The target was a GrpB family protein from Cyanophyceae, the cyanobacteria, and the sequence used may represent just one domain of it. Its binding site was built from helices, with neighboring loops and strands, and mixed charged side chains with hydrophobic patches. The binder was a helical miniprotein of 80 residues.

Target sequence: MKDEEDGVWIVEYDPGWAEKFERERLLLQVLQADISQIEHIGSTSVPGLAAKPIVDILMGLQQLIPTDDQIRSLEQLNYVYEGQVLNIPEHYFLRKGMPRLFHLHIAQPGSAFWQRQILFRDFLRAHPDQAQEYVCLKRSLATQFRHDRKTYAARKTPLIEVMLSQARAWQRQVQE

Starting binder: QSEEEIFADKFVDKIIEDFQKGRDIKEYIKAVGKMSLMLIFFLVERTQELIKETKDKKIKKLLKILADIFMEYLEILNPF

Predicted starting complex, target first:
């Protein structure tokens, strides 16, 4: 049972999430000489936002594809390498912990995935009312899909896409 | 029904058709990596709809595998 233990539980914001990210960032930087950029993403990166307690990390490398040495270094930090994400070029995924503590995304800075993660994070940080509305909807989905993690994740997609449209409009206003 | 929703329905239906003819469906799975997140969500909806409707045990098993793949993709790409 990994899946039986991983029910969908939304917990109150824990300031320790930012501390866990910072400690993990330092470990990654010591062991990964070629890191070009590293970011805290996902719901745990938004202060005050209730979330599943999994810290998502977005990491860019100088090279587009992680080397065998870089993968070996991550495995020494107890990451499990899951490989390239569904044939998306330059996007790789690793998991750490049992139960899961970290998700590590290796992606190209400036890629569509990268830009989307930063934009949504920054939007939610800047709009606490929208962030709390999102939490309410996530809690409703978590109740409905307590033991169906993948359906829970899938059902968030339309809401996130609506909010991303709002975030893109916000970004255009800030940059003008 | 949006253009993306119509496309997703046809895409899943074509996978089933080719599978029933004994054809390799791996290229369909690879193509998902180039799709928008909403298009992939419509793939999930179509596969879940067909799971409820389909009585063929082999096709239902295929649909459950497809739904699992598409949903995993959305989970990884939406960490919020």
């Amino acid at each position: 049972m990994k899946d039986e233990e991983d029910g969908v539980w939304i917990v109150e914001y824990d300031p320790g999430w930012a501390e866990k990210f910072e400690r993990e960032r330092l470990l990654l930087q010591v062991l990964q000489a070629d890191i070009s950029q590293i970011e805290h993403i996902g719901s745990t990166s938004v202060p005050g936002l209730a979330a599943k307690p999994i810290v998502d990390i977005l990491m860019g490398l100088q090279q587009l594809i992680p080397t065998d040495d870089q993968i070996r270094s991550l495995e020494q930090l107890n990451y499990v390498y899951e490989g390239q994400v569904l044939n998306i070029p330059e996007h790789y995924f690793l998991r750490k912990g049992m139960p899961r503590l970290f998700h590590l995304h290796i992606a190209q800075p400036g890629s569509a995935f990268w830009q989307r993660q930063i934009l949504f994070r920054d939007f939610l940080r800047a709009h606490p009312d929208q962030a709390q509305e999102y939490v309410c909807l996530k809690r409703s989905l978590a109740t409905q899909f307590r033991h169906d993690r993948k359906t829970y994740a899938a059902r968030k997609t339309p809401l996130i896409e609506v909010m991303l449209s709002q975030a893109r409009a916000w970004q255009r206003q800030v940059q003008e | 029904q949006s253009e993306e929703e119509i496309f997703a329905d046809k895409f899943v239906d074509k996978i089933i058709e080719d599978f029933q003819k004994g054809r390799d469906i791996k290229e369909y799975i690879k193509a998902v990596g180039k799709m928008s997140l909403m298009l992939i969500f419509f793939l999930v909806e179509r596969t879940q709809e067909l799971i409820k409707e389909t009585k063929d045990k082999k096709i239902k098993k295929l649909l459950k595998i497809l739904a699992d793949i598409f949903m995993e993709y959305l989970e990884i790409l939406n960490p919020f």

All structures and effects on binding described here came from computer prediction, not from laboratory measurement.

At the start, the binder's third and fourth helices lay against the target's stretch from R149 to E161, and the fourth also reached the target's V85–I88 loop. The binder's last residues, P79 and F80, nestled near the target's G42 and Q117.

The first mutant combined Y73I and L77K in the fourth helix. Y73 had rested on the target's V85, L86 and I88, and L77 on its I88 and F113. With both replacements, binding was predicted to be comparable to that of the starting design. I73 kept only L86, while K77 lost F113 but retained I88 and a backbone hydrogen bond to the target's Q117. Some hydrophobic contact here was apparently expendable, though the pair was not kept.

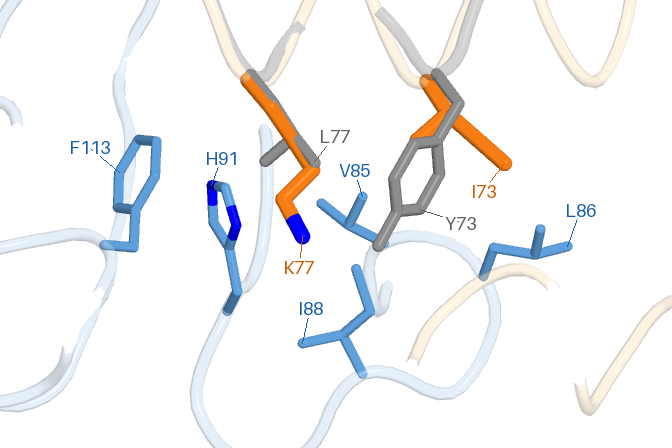
Y73I and L77K beside the target's V85, L86, I88 and F113, with old side chains gray, new ones orange and target residues blue. Only one of the repeated predictions is pictured each time, with dashes for its possible hydrogen bonds; a bond that most other predictions lack is treated as absent in the text.

The next mutant paired E45Y with L74F. E45 had formed a salt bridge with the target's R155, and L74 had sat against its A154. The pair was likely a large setback. Y45 found no stable partner, F74 shifted onto the target's A153 and T157, and the binder's N78 lost its hydrogen bond to T157. The ring may have been too bulky for this close approach between helices, but the lost salt bridge could also have mattered.

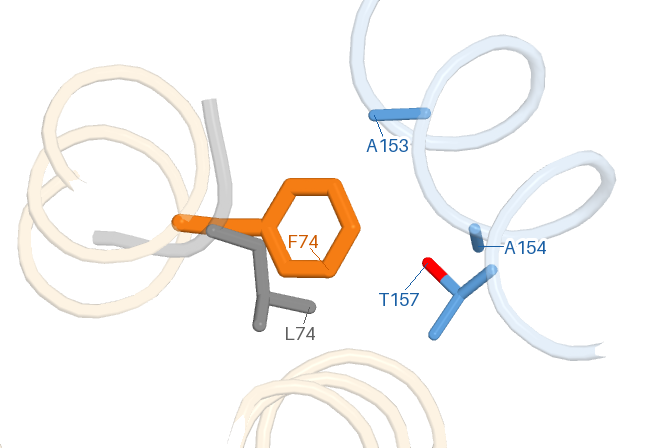
L74F with the target's A153, A154 and T157.

F11Y added a hydroxyl to a residue in the first helix that had no lasting contact with the target. Its predicted effect on binding was negligible. Y11 stayed out of the interface too, which probably explains the result despite small shifts elsewhere.

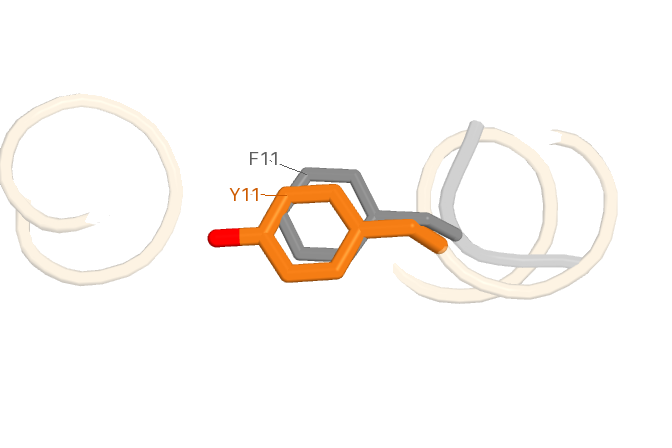
F11Y, with no target residue near enough to be drawn.

L74M changed the leucine facing the target's A154, this time alone. Against the best design so far, still the starting one, the mutant was at a predicted disadvantage. M74 touched both A154 and T157, but the binder's E45 lost its salt bridge and its N78 left the target's I160. Compact, branched leucine may have seated the helix better than the longer, more flexible methionine.

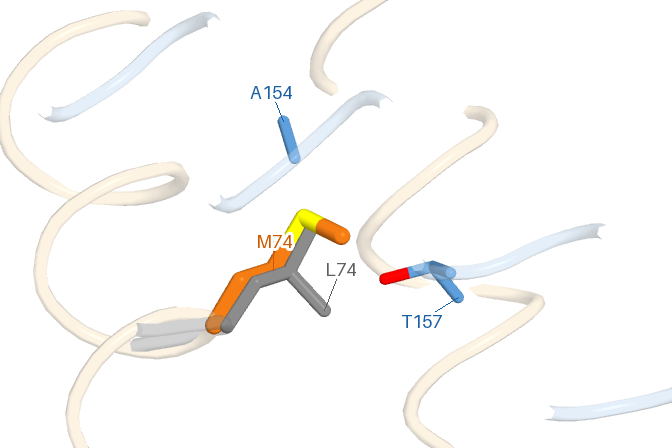
L74M with the target's A154 and T157.

Y73K put a lysine in place of the ring lying on the target's V85, L86 and I88. Binding was expected to persist about unchanged. K73 still touched L86 and I88, presumably through the hydrocarbon part of its side chain, so an aromatic ring seemed unnecessary.

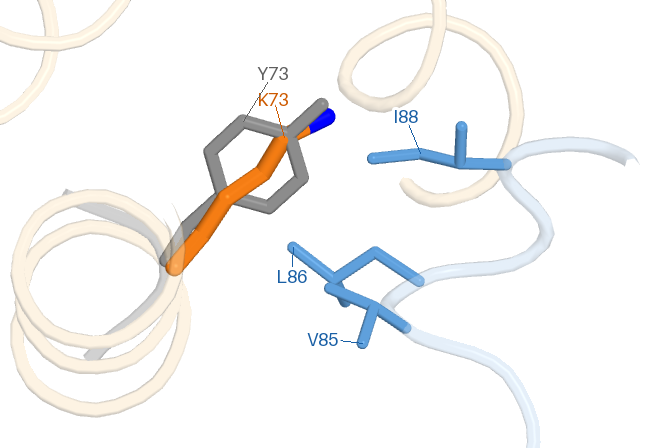
Y73K with the target's V85, L86 and I88.

L37Q and E72Q came together. L37 had only grazed the target's R116, T157 and E161, whereas E72 had a salt bridge with its K150. With these replacements, binding was likely to be similar. Q37 lay against T157 and hydrogen-bonded to E161, and Q72 traded the salt bridge for contact with the target's L86. Gains and losses may have canceled, or each may have been minor.

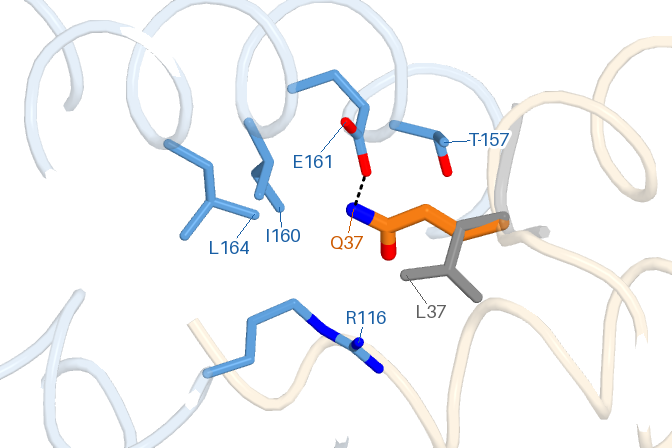
L37Q with the target's R116, T157 and E161.

D68S removed the binder's other acidic partner for the target's K150. It was predicted to be a wash. S68 still hydrogen-bonded to that lysine, suggesting that a neutral polar group was enough, at least with E72 present.

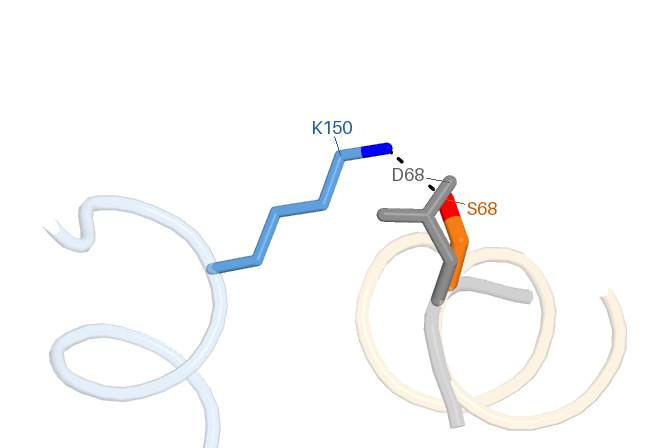
D68S with the target's K150.

Q48L and M71T altered the third and fourth helices together. Q48 had hydrogen-bonded to the target's R155, and M71 had covered its K150, T151 and A154. The computed effect on binding was favorable, and this mutant became the best design so far. L48 and T71 both settled against K150, as did the binder's A67, while its V44 reached A154. The smaller threonine may have let the helices draw closer while leucine covered the lysine's hydrocarbon stem, but neither replacement was tested alone.

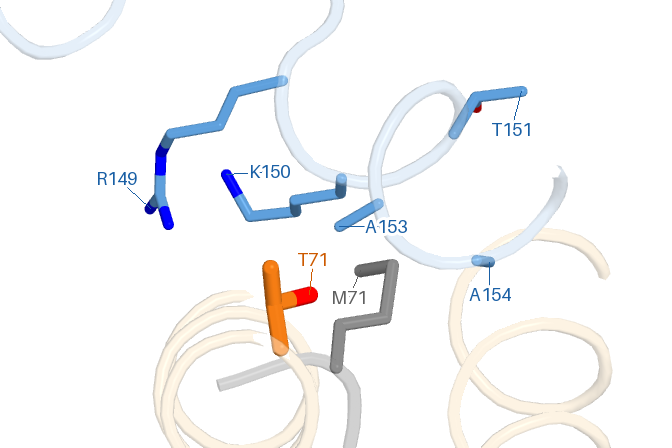
M71T with the target's K150, T151 and A154.

On this new background, K34M replaced a second-helix lysine that touched the target's P89. In predicted binding, it tied with the best design so far. M34 made the same contact, which seemingly needed a flexible chain more than a charge.

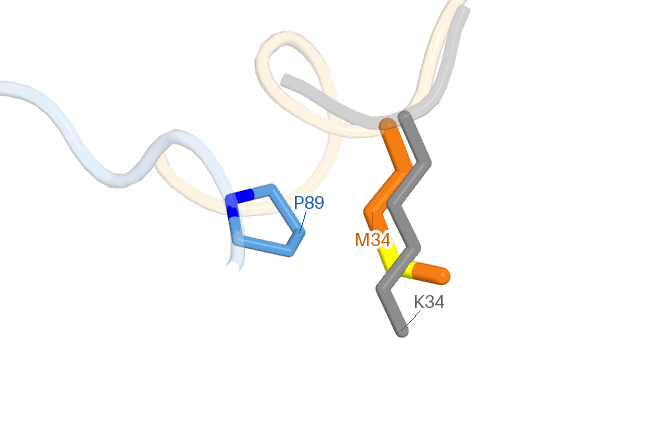
K34M with the target's P89.

K64R exchanged one positive residue for another at a position that just brushed the target's K150. Binding was expected to hold steady. R64 remained equally marginal, probably too peripheral to matter.

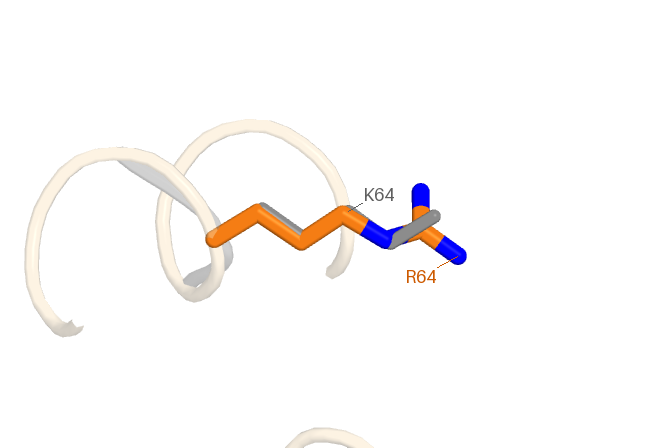
K64R, with no target residue close enough to appear.

F41K replaced a third-helix ring that lay across the target's A154, T157 and P158. With this replacement, binding was likely to be better, and the mutant became the best design so far. K41 touched the same residues, while the binder's V44 gained the target's K150 and its L74 gained A153. The prediction improved even though the E45 salt bridge to the target's R155 disappeared. A slender lysine may have fitted this surface more easily than a rigid ring, with its charge free to face water.

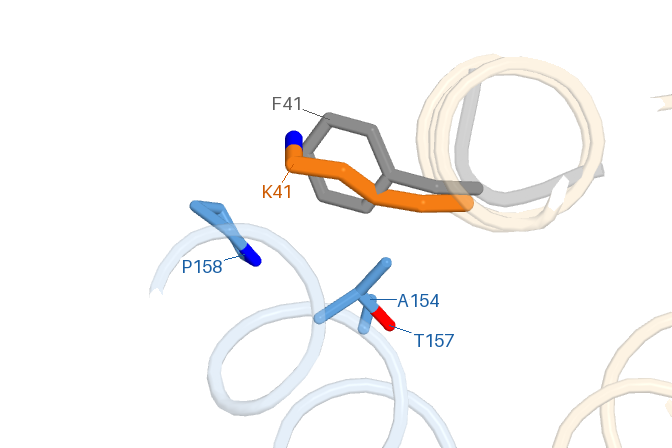
F41K with the target's A154, T157 and P158.

P79N changed the tail, where proline had touched the target's I41, G42, D56 and Q117 and made a backbone hydrogen bond with its S43. The replacement was likely neither a gain nor a loss. N79 kept that bond and added others to the target's D56, H105 and Q117. New hydrogen bonds must compete with water, and these may only have offset the loss of proline's packing and rigidity.

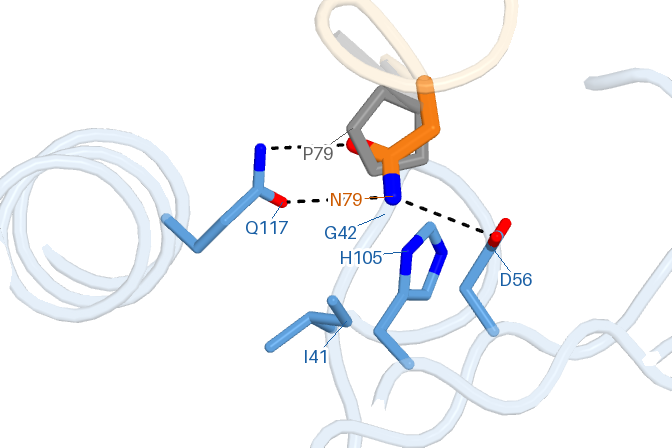
P79N with the target's I41, G42, D56, H105 and Q117.

A67R and L74A enlarged one fourth-helix residue and shrank another. A67 had touched the target's K150, and L74 by then rested on its A153. The predicted effect on binding was strongly unfavorable. The binder could no longer be placed with confidence, so no new contacts could be read. Arginine might have crowded or repelled K150, and alanine might have left a gap, but their effects could not be separated.

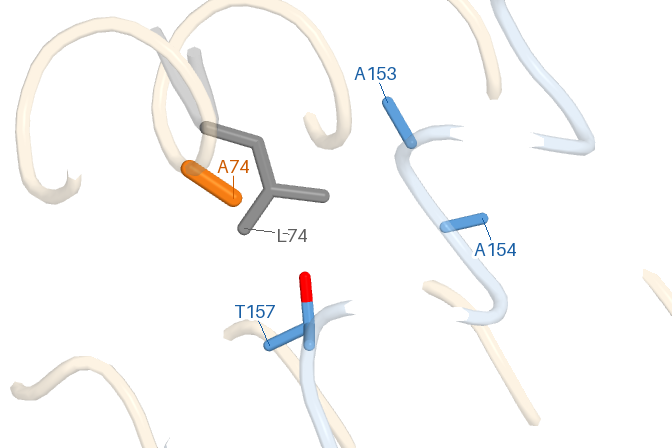
L74A with the target's A153, A154 and T157.

I16V trimmed a first-helix residue with no regular target contact. Compared with the best design so far, predicted binding was a draw. V16 likewise stayed clear of the target, and the binder's fold presumably tolerated the lost carbon.

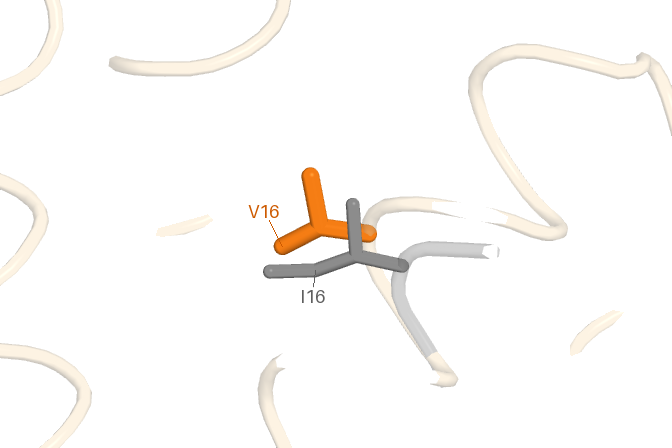
I16V, with no target residue within drawing range.

L37P and K52R both fell in the binder's third helix. L37 had been touching the target's E161, while K52 had no consistent partner. With both applied, binding was expected to strengthen, making this the best design so far. P37 only skimmed the target's R116, T157 and E161, and R52 stayed unengaged. Elsewhere, the binder's K34, I69 and E72 gained contact with the target's P89, V85 and L86, respectively, though other contacts were lost. Proline near the start of the helix may have adjusted its position, but the contacts gave no clear explanation, and neither replacement could be credited alone.

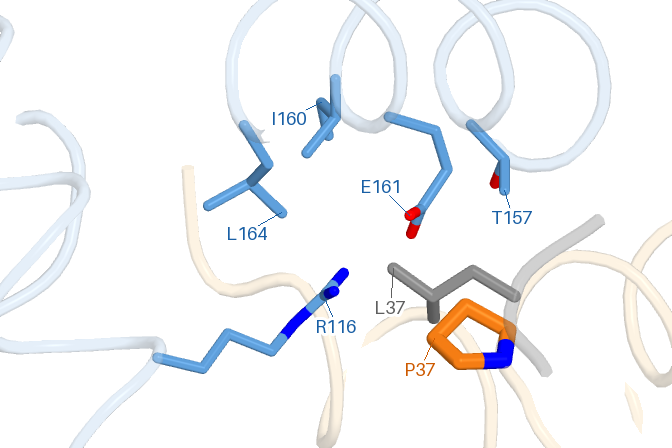
L37P with the target's R116, T157 and E161.

K41F restored the original ring where lysine lay on the target's A154, T157 and P158. With this reversal, binding was likely to be poorer, and K41 stayed. F41 touched the same residues and the E45 salt bridge returned, but the binder's M38, V44 and I69 lost contact with the target's T157, K150 and V85, respectively. Lysine was thus preferred in two backgrounds, perhaps because it let its neighbors sit better.

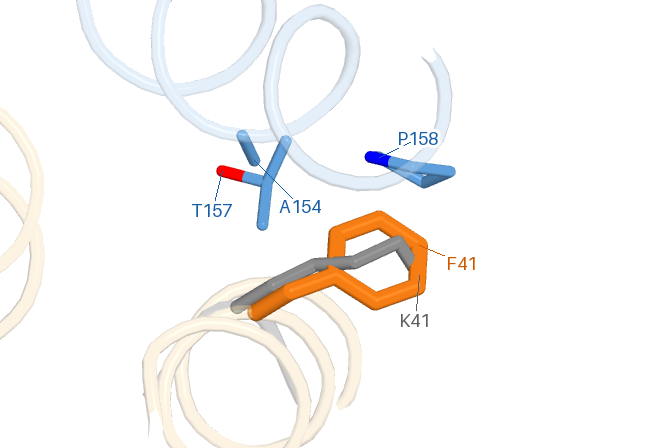
K41F with the target's A154, T157 and P158.

The best design overall carried L37P, F41K, Q48L, K52R and M71T. It was predicted to bind far better than the starting design, and its interface was modelled with confidence.

Final binder: QSEEEIFADKFVDKIIEDFQKGRDIKEYIKAVGKMSPMLIKFLVERTLELIRETKDKKIKKLLKILADIFTEYLEILNPF

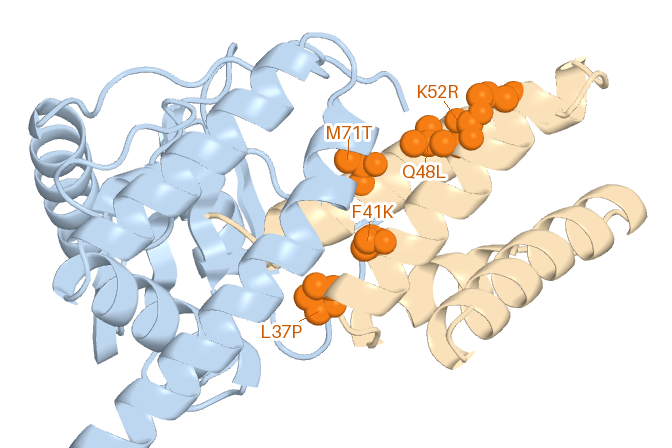
The final complex, with the target pale blue, the binder pale orange and side chains differing from the start shown as orange spheres.

Taken together, the predictions favored a close fit against the target's R149–E161 stretch. They preferred lysine to phenylalanine at binder position 41, and leucine at 74, facing the target's A153 and T157. Around the target's K150, they favored L48 with T71, alongside V44 and A67. Proline at 37 and arginine at 52 were likewise supported only as a pair.

The binder's tail anchored another part of the site, with F80 against the target's F120, R121 and L124 and its backbone hydrogen-bonded to S43, Y134 and K138. The binder's M38 lay on the target's T157, P158 and E161, its I76 on I88 and F93, and its E75 paired with R149. These were never varied, so keeping their hydrophobic or acidic character rested on the modelled structure alone. Binder positions 34, 68, 73 and 79 accepted quite different side chains.

The predictions argued against phenylalanine at 41, methionine at 74, and especially the pairs E45Y with L74F and A67R with L74A. They gave little reason to chase an extra hydrogen bond or salt bridge, and appeared to favor side chains that let the binder's helices lie snugly against the target.